# Fitting a minibinder to the edge of TsaE

How do you cover an oily patch of protein without stranding the polar groups around it? That is the problem at this site on TsaE, a bacterial tRNA threonylcarbamoyladenosine biosynthesis protein. Aromatic rings and leucines lie between a helix and neighboring strands, mixed with charged side chains and backbone groups that need either water or a partner.

Here is the target: MEWTSNSPDETRFLGTQLLRDFPELKVICLYGSLGSGKTCFVKGIGEALGIEAGLIKSPTFTHLFEYQTKVRILYHFDFYRQEELGSFDWDWWNELLGRDNDLLVVEWADRIFSYLPENRLDVRFISGKNQERKLEFKFLP

And here is our starting minibinder, 67 residues long: MVLKMSLKGENFEERKAELQKQFDEYKKEYEEAKAKGEVTEEDEANFRFFKRFYRGQMADFERLINQ

Computed backbone of the complex, before any changes:
């Protein structure tokens, strides 16, 4: 099922609502082109965890930002740059997947399909006209 | 004041009505497929997910409208 967003603020609000309604989510995978609204959506997720939206930055060049909250650690990954995948710590990645209190949000998750858990939420960002975005959600039980 | 950024360029009653129409169409398609025995366990899991998300968003729109 698709959701329509008409603004960056609405995209952020959908992220907040998602986490408020589904605090049990462990892995959220985001797909879409640069500028499609993925980071805006993550800002909304962060707000549900009590993180100020201004603190959440795109990790395209850093590959990862960690955000400690009272309840959980938010791991915000971006696998846009493939050249560092060979040196990435996949044992640590599997350890994170096994922890109960972590939330993993993964941009460019298609770059690491073989490492993704079966149980996850996939969100595809499809640009429309102007500021319109379509968000296609798929829950993988 | 809480709604300051959310209210610019937004009509929450219109957004609520649009979401309701979209979910009603999705629910109809799901129920028709289920009646034919054409839904998978994944389809059922997704329907439960979307119904829960929809109900949460409708409740949030009601709060925003009534502020």
């Amino acid at each position: 099922m698709e959701w329509t967003s008409n603004s960056p603020d609405e995209t952020r609000f959908l992220g907040t609502q998602l986490l408020r309604d589904f605090p049990e989510l462990k892995v959220i995978c985001l797909y879409g082109s640069l500028g499609s609204g993925k980071t805006c959506f993550v800002k909304g997720i962060g707000e549900a965890l009590g993180i100020e939206a201004g603190l959440i930055k795109s990790p395209t060049f850093t590959h990862l930002f960690e955000y400690q909250t009272k309840v959980r650690i938010l791991y915000h990954f971006d696998f846009y740059r493939q050249e560092e995948l060979g040196s990435f710590d996949w044992d640590w990645w599997n350890e994170l997947l096994g922890r109960d209190n972590d939330l993993l949000v993964v941009e460019w998750a298609d770059r690491i399909f073989s490492y993704l858990p079966e149980n996850r939420l996939d969100v595809r960002f499809i640009s429309g006209k102007n500021q319109e975005r379509k968000l296609e959600f798929k829950f993988l039980p | 004041m809480v709604l300051k950024m959310s209210l610019k360029g937004e009509n929450f009653e219109e957004r609520k009505a649009e979401l309701q129409k979209q979910f009603d169409e999705y629910k109809k398609e799901y129920e028709e497929a289920k009646a034919k025995g054409e839904v998978t366990e994944e389809d059922e899991a997704n329907f439960r997910f979307f119904k829960r998300f929809y109900r949460g968003q409708m409740a949030d729109f009601e709060r925003l409208i009534n502020q």

Nothing here is measured in a lab; every structure and every outcome is computed.

The binder begins with a loop and meets the target mainly through its second helix, where its Phe49, Phe50 and Phe53 face hydrophobic surface. In each round, a script mutates the best binder so far, which we call the current lead.

## Round 1: S6E and D60T

Per the prediction, S6E and D60T together appear to boost binding. Binder Ser6 has no lasting partner, whereas Glu6 rests against the target's Thr4, although near the like-charged Glu132. Thr60 keeps the aspartate's hydrogen bond to the target's Gln17 and also touches Phe13. Threonine's hydroxyl and methyl plausibly suit that mixed surface, but we cannot divide the credit. Both mutations carry forward.

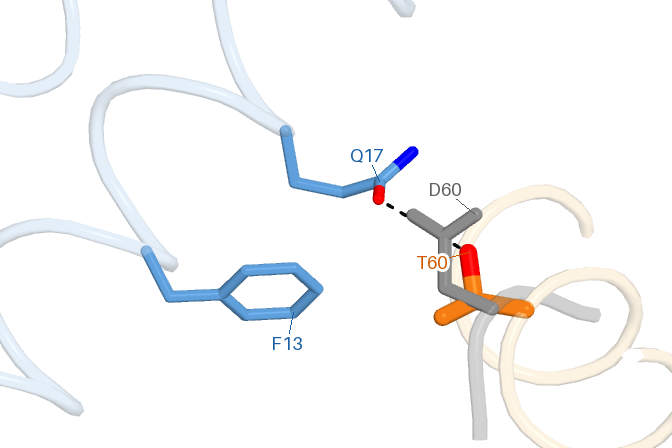
D60T beside target Phe13 and Gln17, with the old side chain gray, the new one orange and target residues blue. The close-ups each come from a single predicted structure, whose polar contacts are dashed; the description keeps to bonds found in a majority of the models.

## Round 2: F49N

Put simply, F49N is predicted to make this binder stick far less tightly. Binder Phe49 nestles among the target's Leu18, Phe22, Leu25, Leu121 and Phe139. With asparagine, no reliable complex emerges. A small polar amide presumably leaves that oily hollow unfilled, and we keep the phenylalanine.

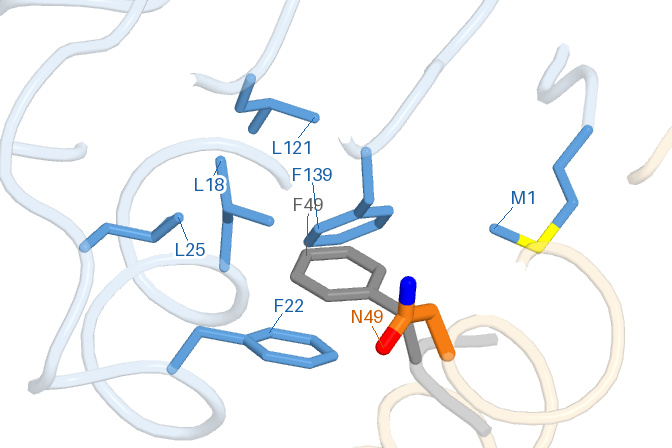
F49N amid target Leu18, Phe22, Leu25, Leu121 and Phe139.

## Round 3: M5W, N46W, F49L and T60D

The predicted affinity with M5W, N46W, F49L and T60D trails far behind that of the current lead. Binder Met5 lies along the target's first strand, and binder Asn46 hydrogen-bonds to the backbone of target Phe139. Both become bulky tryptophans, while the ring at 49 and the methyl at 60 disappear. The variant has no dependable placement, so we cannot single out a cause.

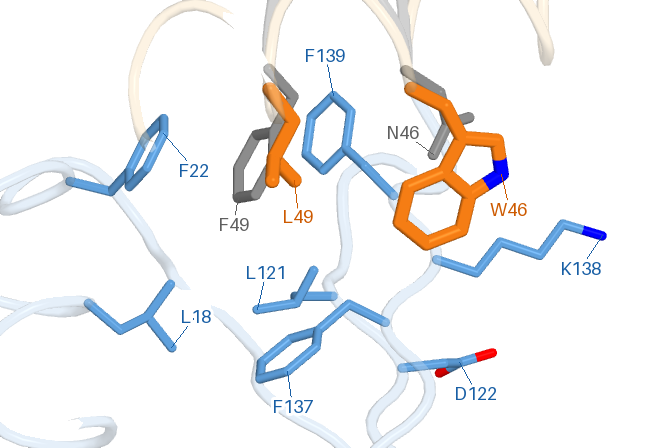
F49L and N46W, overlaid on the earlier design's pose, near target Phe22, Phe137 and Phe139.

## Round 4: Q57V

In the model, Q57V appears to boost binding greatly. In the current lead, Gln57 touches only the target's Trp3; valine reaches Trp3, Phe13 and Gln17. A compact, nonpolar side chain likely fits between those rings better than a long amide. Elsewhere, binder Gly56 gains a backbone hydrogen bond to target Gln17, binder Glu6 bonds to target Asn6, and binder Leu7 meets target Glu10. This becomes the current lead.

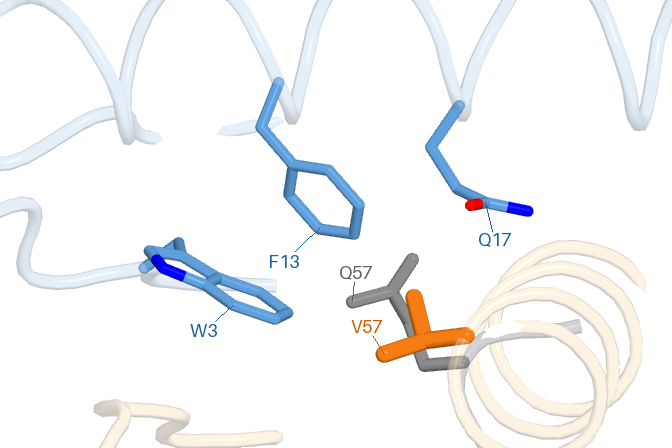
Q57V with target Trp3, Phe13 and Gln17.

## Round 5: V2T

V2T is expected to make the binder stick less tightly. Binder Val2 leans on the target's Met1, and threonine, similar in shape but polar, loses that contact. Binder Met5 also leaves Met1, and the contacts of binder Phe49 and Phe53 change. Perhaps the valine helps hold the loop down, so it stays.

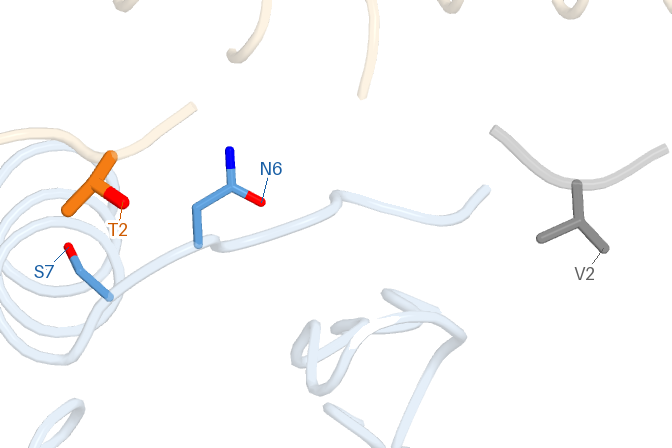
V2T, with the old binder overlaid on the new pose, and target Asn6 and Ser7.

## Round 6: L7K, E42Y, N46Y and T60H

The computed affinity with L7K, E42Y, N46Y and T60H falls far below the current lead's, and the binder finds no convincing position. Lysine puts a charge where leucine touches the target's Trp3. Tyr42 cannot form glutamate's salt bridge to target Lys138. Rings also replace the small side chains that hydrogen-bond to target Phe139 and Gln17. Any of these could contribute.

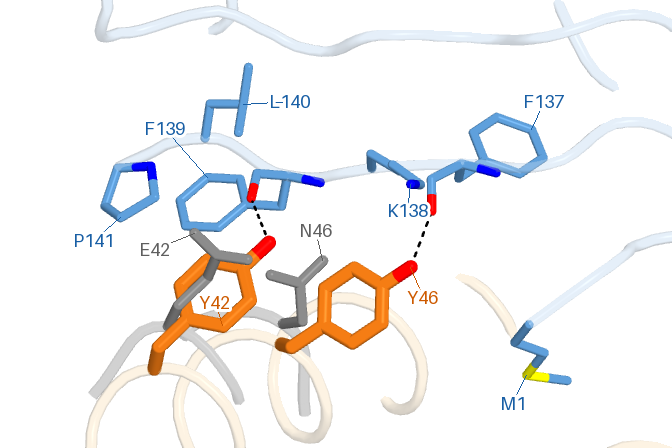
N46Y and E42Y near target Lys138, Phe139 and Pro141.

## Round 7: M5Y, E6L, N46R and F49L

Per the prediction, M5Y, E6L, N46R and F49L appear to compromise binding severely. Again we have no trustworthy complex to inspect. Leu6 cannot make the side-chain hydrogen bond to target Asn6, position 5 gains a ring, and 46 gains a charge close to target Lys138. F49L recurs from round 3, which makes it a suspect without isolating it.

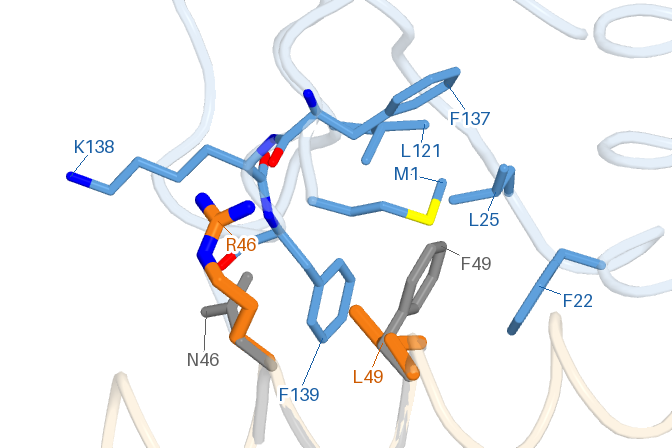
F49L and N46R, overlaid on the earlier design's pose, near target Phe22, Lys138 and Phe139.

## Round 8: M5L, E6D, L7G and R52N

Put simply, M5L, E6D, L7G and R52N are predicted to loosen the binder's grip greatly. Binder Met5 pairs its backbone with the target's Glu2 and Thr4; in the shifted complex, Leu5 lies against target Glu10 and Phe13 instead. Binder Asp6 and Gly7 have no stable partners. Asn52 still touches target Phe22 but lacks arginine's salt bridge to Glu24 and hydrogen bond to the Asp21 backbone. The losses in either region could matter.

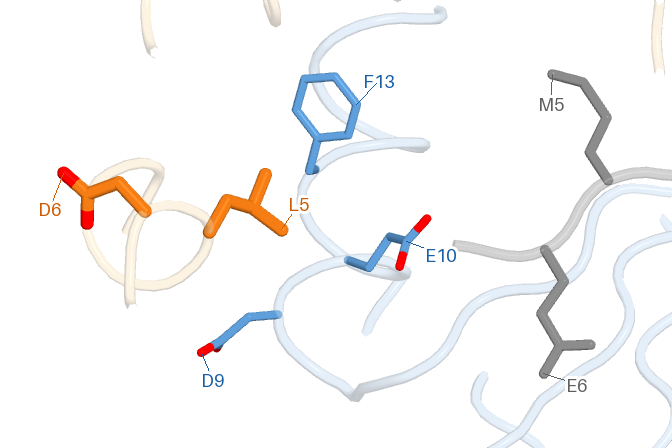
M5L and E6D, with the old binder overlaid on the new pose, near target Asp9, Glu10 and Phe13.

## Round 9: E6K, A45G, F49L and F61L

The modelled affinity with E6K, A45G, F49L and F61L trails the current lead's by a wide margin. Leu49 retains the target's Phe22 and Phe139 but misses Leu18, Leu25 and Leu121, suggesting that it underfills the hollow. Gly45 loses alanine's contacts with target Phe139 and Pro141, Leu61 gives up a glancing touch on Phe13, and Lys6 merely brushes Asp9. The binder also moves, so the blame may be shared.

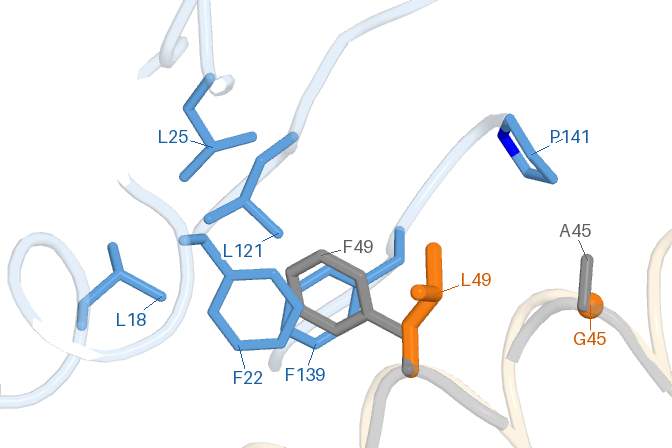
F49L and A45G near target Leu18, Phe22, Phe139 and Pro141.

## Round 10: K4R and N46Q

In the model, K4R and N46Q appear to compromise binding. Gln46 preserves the hydrogen bond to the target's Phe139 backbone. Where Lys4 grazes target Glu2, Arg4 forms a salt bridge with Glu47. Meanwhile the binder shifts, and its Leu3 loses backbone pairing with target Glu2. The new salt bridge may not repay that loss, and we keep neither mutation.

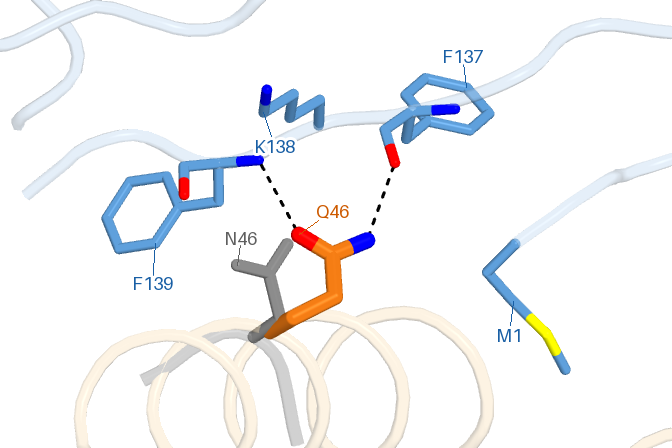
N46Q beside target Phe137, Lys138 and Phe139.

## Round 11: L3M, M5F, F50A and V57Q

L3M, M5F, F50A and V57Q are expected to make the binder stick less tightly. Binder Met3 and Phe5 preserve the loop's contacts with the target's first strand. Ala50 gives up target Phe137, which binder Phe49 now reaches, and binder Asn46 loses target Phe139. Gln57 no longer touches target Phe13. Since that reverses round 4, it is a likely contributor.

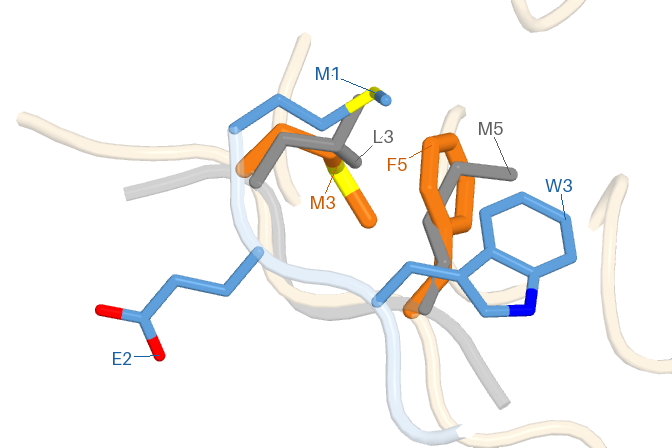
M5F and L3M along target Met1, Glu2 and Trp3.

## Round 12: E6Q, L19I, F53L and V57L

The predicted affinity with E6Q, L19I, F53L and V57L is far below the current lead's. Binder Phe53 spans the target's Met1, Trp3, Leu14, Gln17, Leu18 and Phe22; leucine keeps only Gln17 and Phe22. Leu57 adds target Leu14 and Ile19 settles against Trp3, but Gln6 loses its partners and the binder slips. Losing the broad ring is a plausible cause, though not an isolated one.

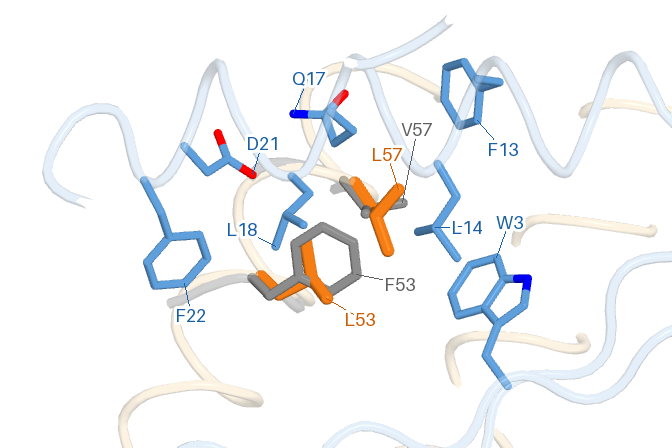
F53L and V57L among target Trp3, Phe13, Leu14, Gln17 and Phe22.

## Round 13: L3M, L7F, N46Q and F50A

Per the prediction, L3M, L7F, N46Q and F50A appear to boost binding. Phe7 keeps leucine's contacts with the target's Trp3 and Glu10 and extends to Phe13 and Leu14. Met3 and Gln46 maintain their predecessors' interactions. Ala50 releases target Phe137, which binder Phe49 and Phe53 now cover.

The wider hydrophobic reach of Phe7 is an attractive explanation, but it is never tested alone. The other three mutations have each appeared in a losing combination, so a group's result is no verdict on each member. All four join the current lead.

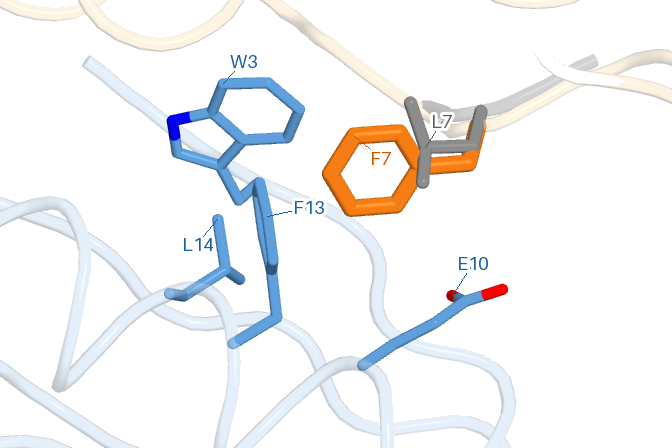
L7F with target Trp3, Glu10, Phe13 and Leu14.

## Round 14: E6Q and F53N

Put simply, E6Q and F53N are predicted to make the binder stick far less tightly, and no credible complex forms. Asparagine replaces a ring that lies against the target's Met1, Leu18, Phe22 and Phe137, probably a poor place for an amide. E6Q also accompanies the change at 53 in round 12, so we cannot separate their effects.

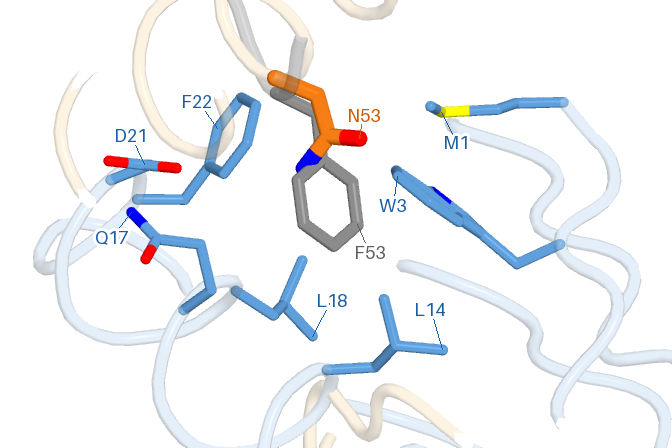
F53N, overlaid on the earlier design's pose, near target Met1, Gln17, Leu18 and Phe22.

## Round 15: E6I

The computed affinity with E6I roughly equals that of the current lead. Isoleucine still rests on the target's Thr4 but loses the hydrogen bond to Asn6, while binder Lys4 gains contact with target Glu2. That hydrogen bond seems dispensable, perhaps because water can replace it. We keep Glu6.

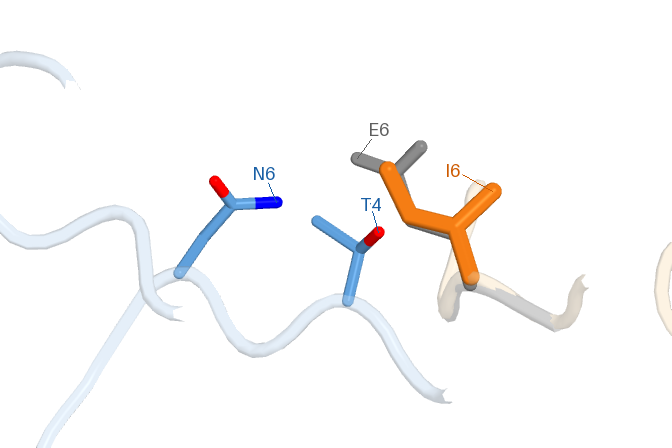
E6I beside target Thr4 and Asn6.

## Round 16: E6F, L19Q, E42Y and Q46N

In the model, E6F, L19Q, E42Y and Q46N appear to compromise binding. Phe6 moves to the target's Arg12, Phe13, Thr16 and Glu47, and Gln19 adds hydrogen bonds to target Thr4 and Glu10. Tyr42 trades the salt bridge for contact with target Lys138 and Leu140, while Asn46 behaves like glutamine. But the binder shifts, and its Val2 and Met3 leave the target's first strand, which may outweigh the additions.

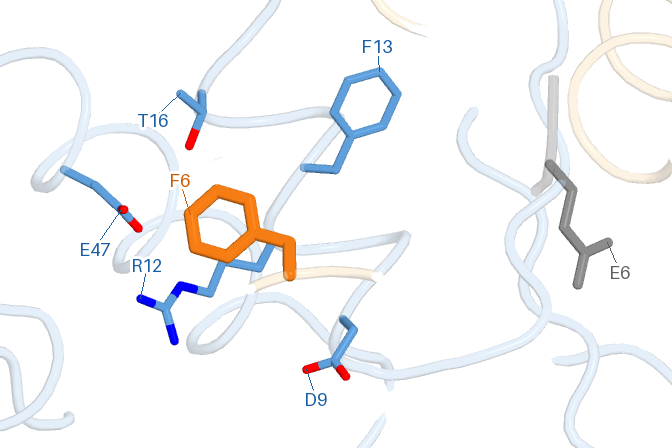
E6F, with the old binder overlaid on the new pose, near target Arg12, Phe13, Thr16 and Glu47.

## What this target wants

The best design comes from round 13: MVMKMEFKGENFEERKAELQKQFDEYKKEYEEAKAKGEVTEEDEAQFRFAKRFYRGVMATFERLINQ

It carries L3M, S6E, L7F, N46Q, F50A, Q57V and D60T. Its modelled interface is confident, and it is predicted to bind far better than the starting design.

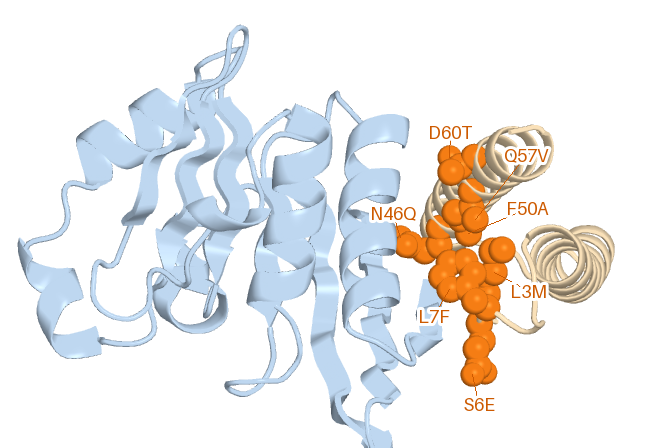
The final complex, with the target pale blue, the binder pale orange and side chains that differ from the start as orange spheres.

The predictions favor phenylalanines at binder positions 49 and 53, covering the target's Leu18, Phe22 and Phe137. Every variant with a smaller residue at either position fares far worse, though only F49N is tested alone. They also favor compact, nonpolar valine at 57, against target Trp3 and Phe13, with binder Phe7 and Thr60 sharing that surface. Position 50 can be as small as alanine.

Along the target's first strand, the favored loop has nonpolar residues at 2, 3 and 5, with the latter two pairing backbone to backbone. Position 6 accepts glutamate or isoleucine. At the rim, the best design keeps a small Ala45, an amide at 46 for the target's Phe139 backbone, and Glu42 and Arg52 opposite target Lys138 and Glu24, although none is tested alone.

The predictions argue against polar or undersized residues at 49 and 53, against threonine at 2, and, more tentatively, against aromatic rings or arginine at 46. Above all in the loop, be wary of new contacts that come at the price of pairing with the target's strand.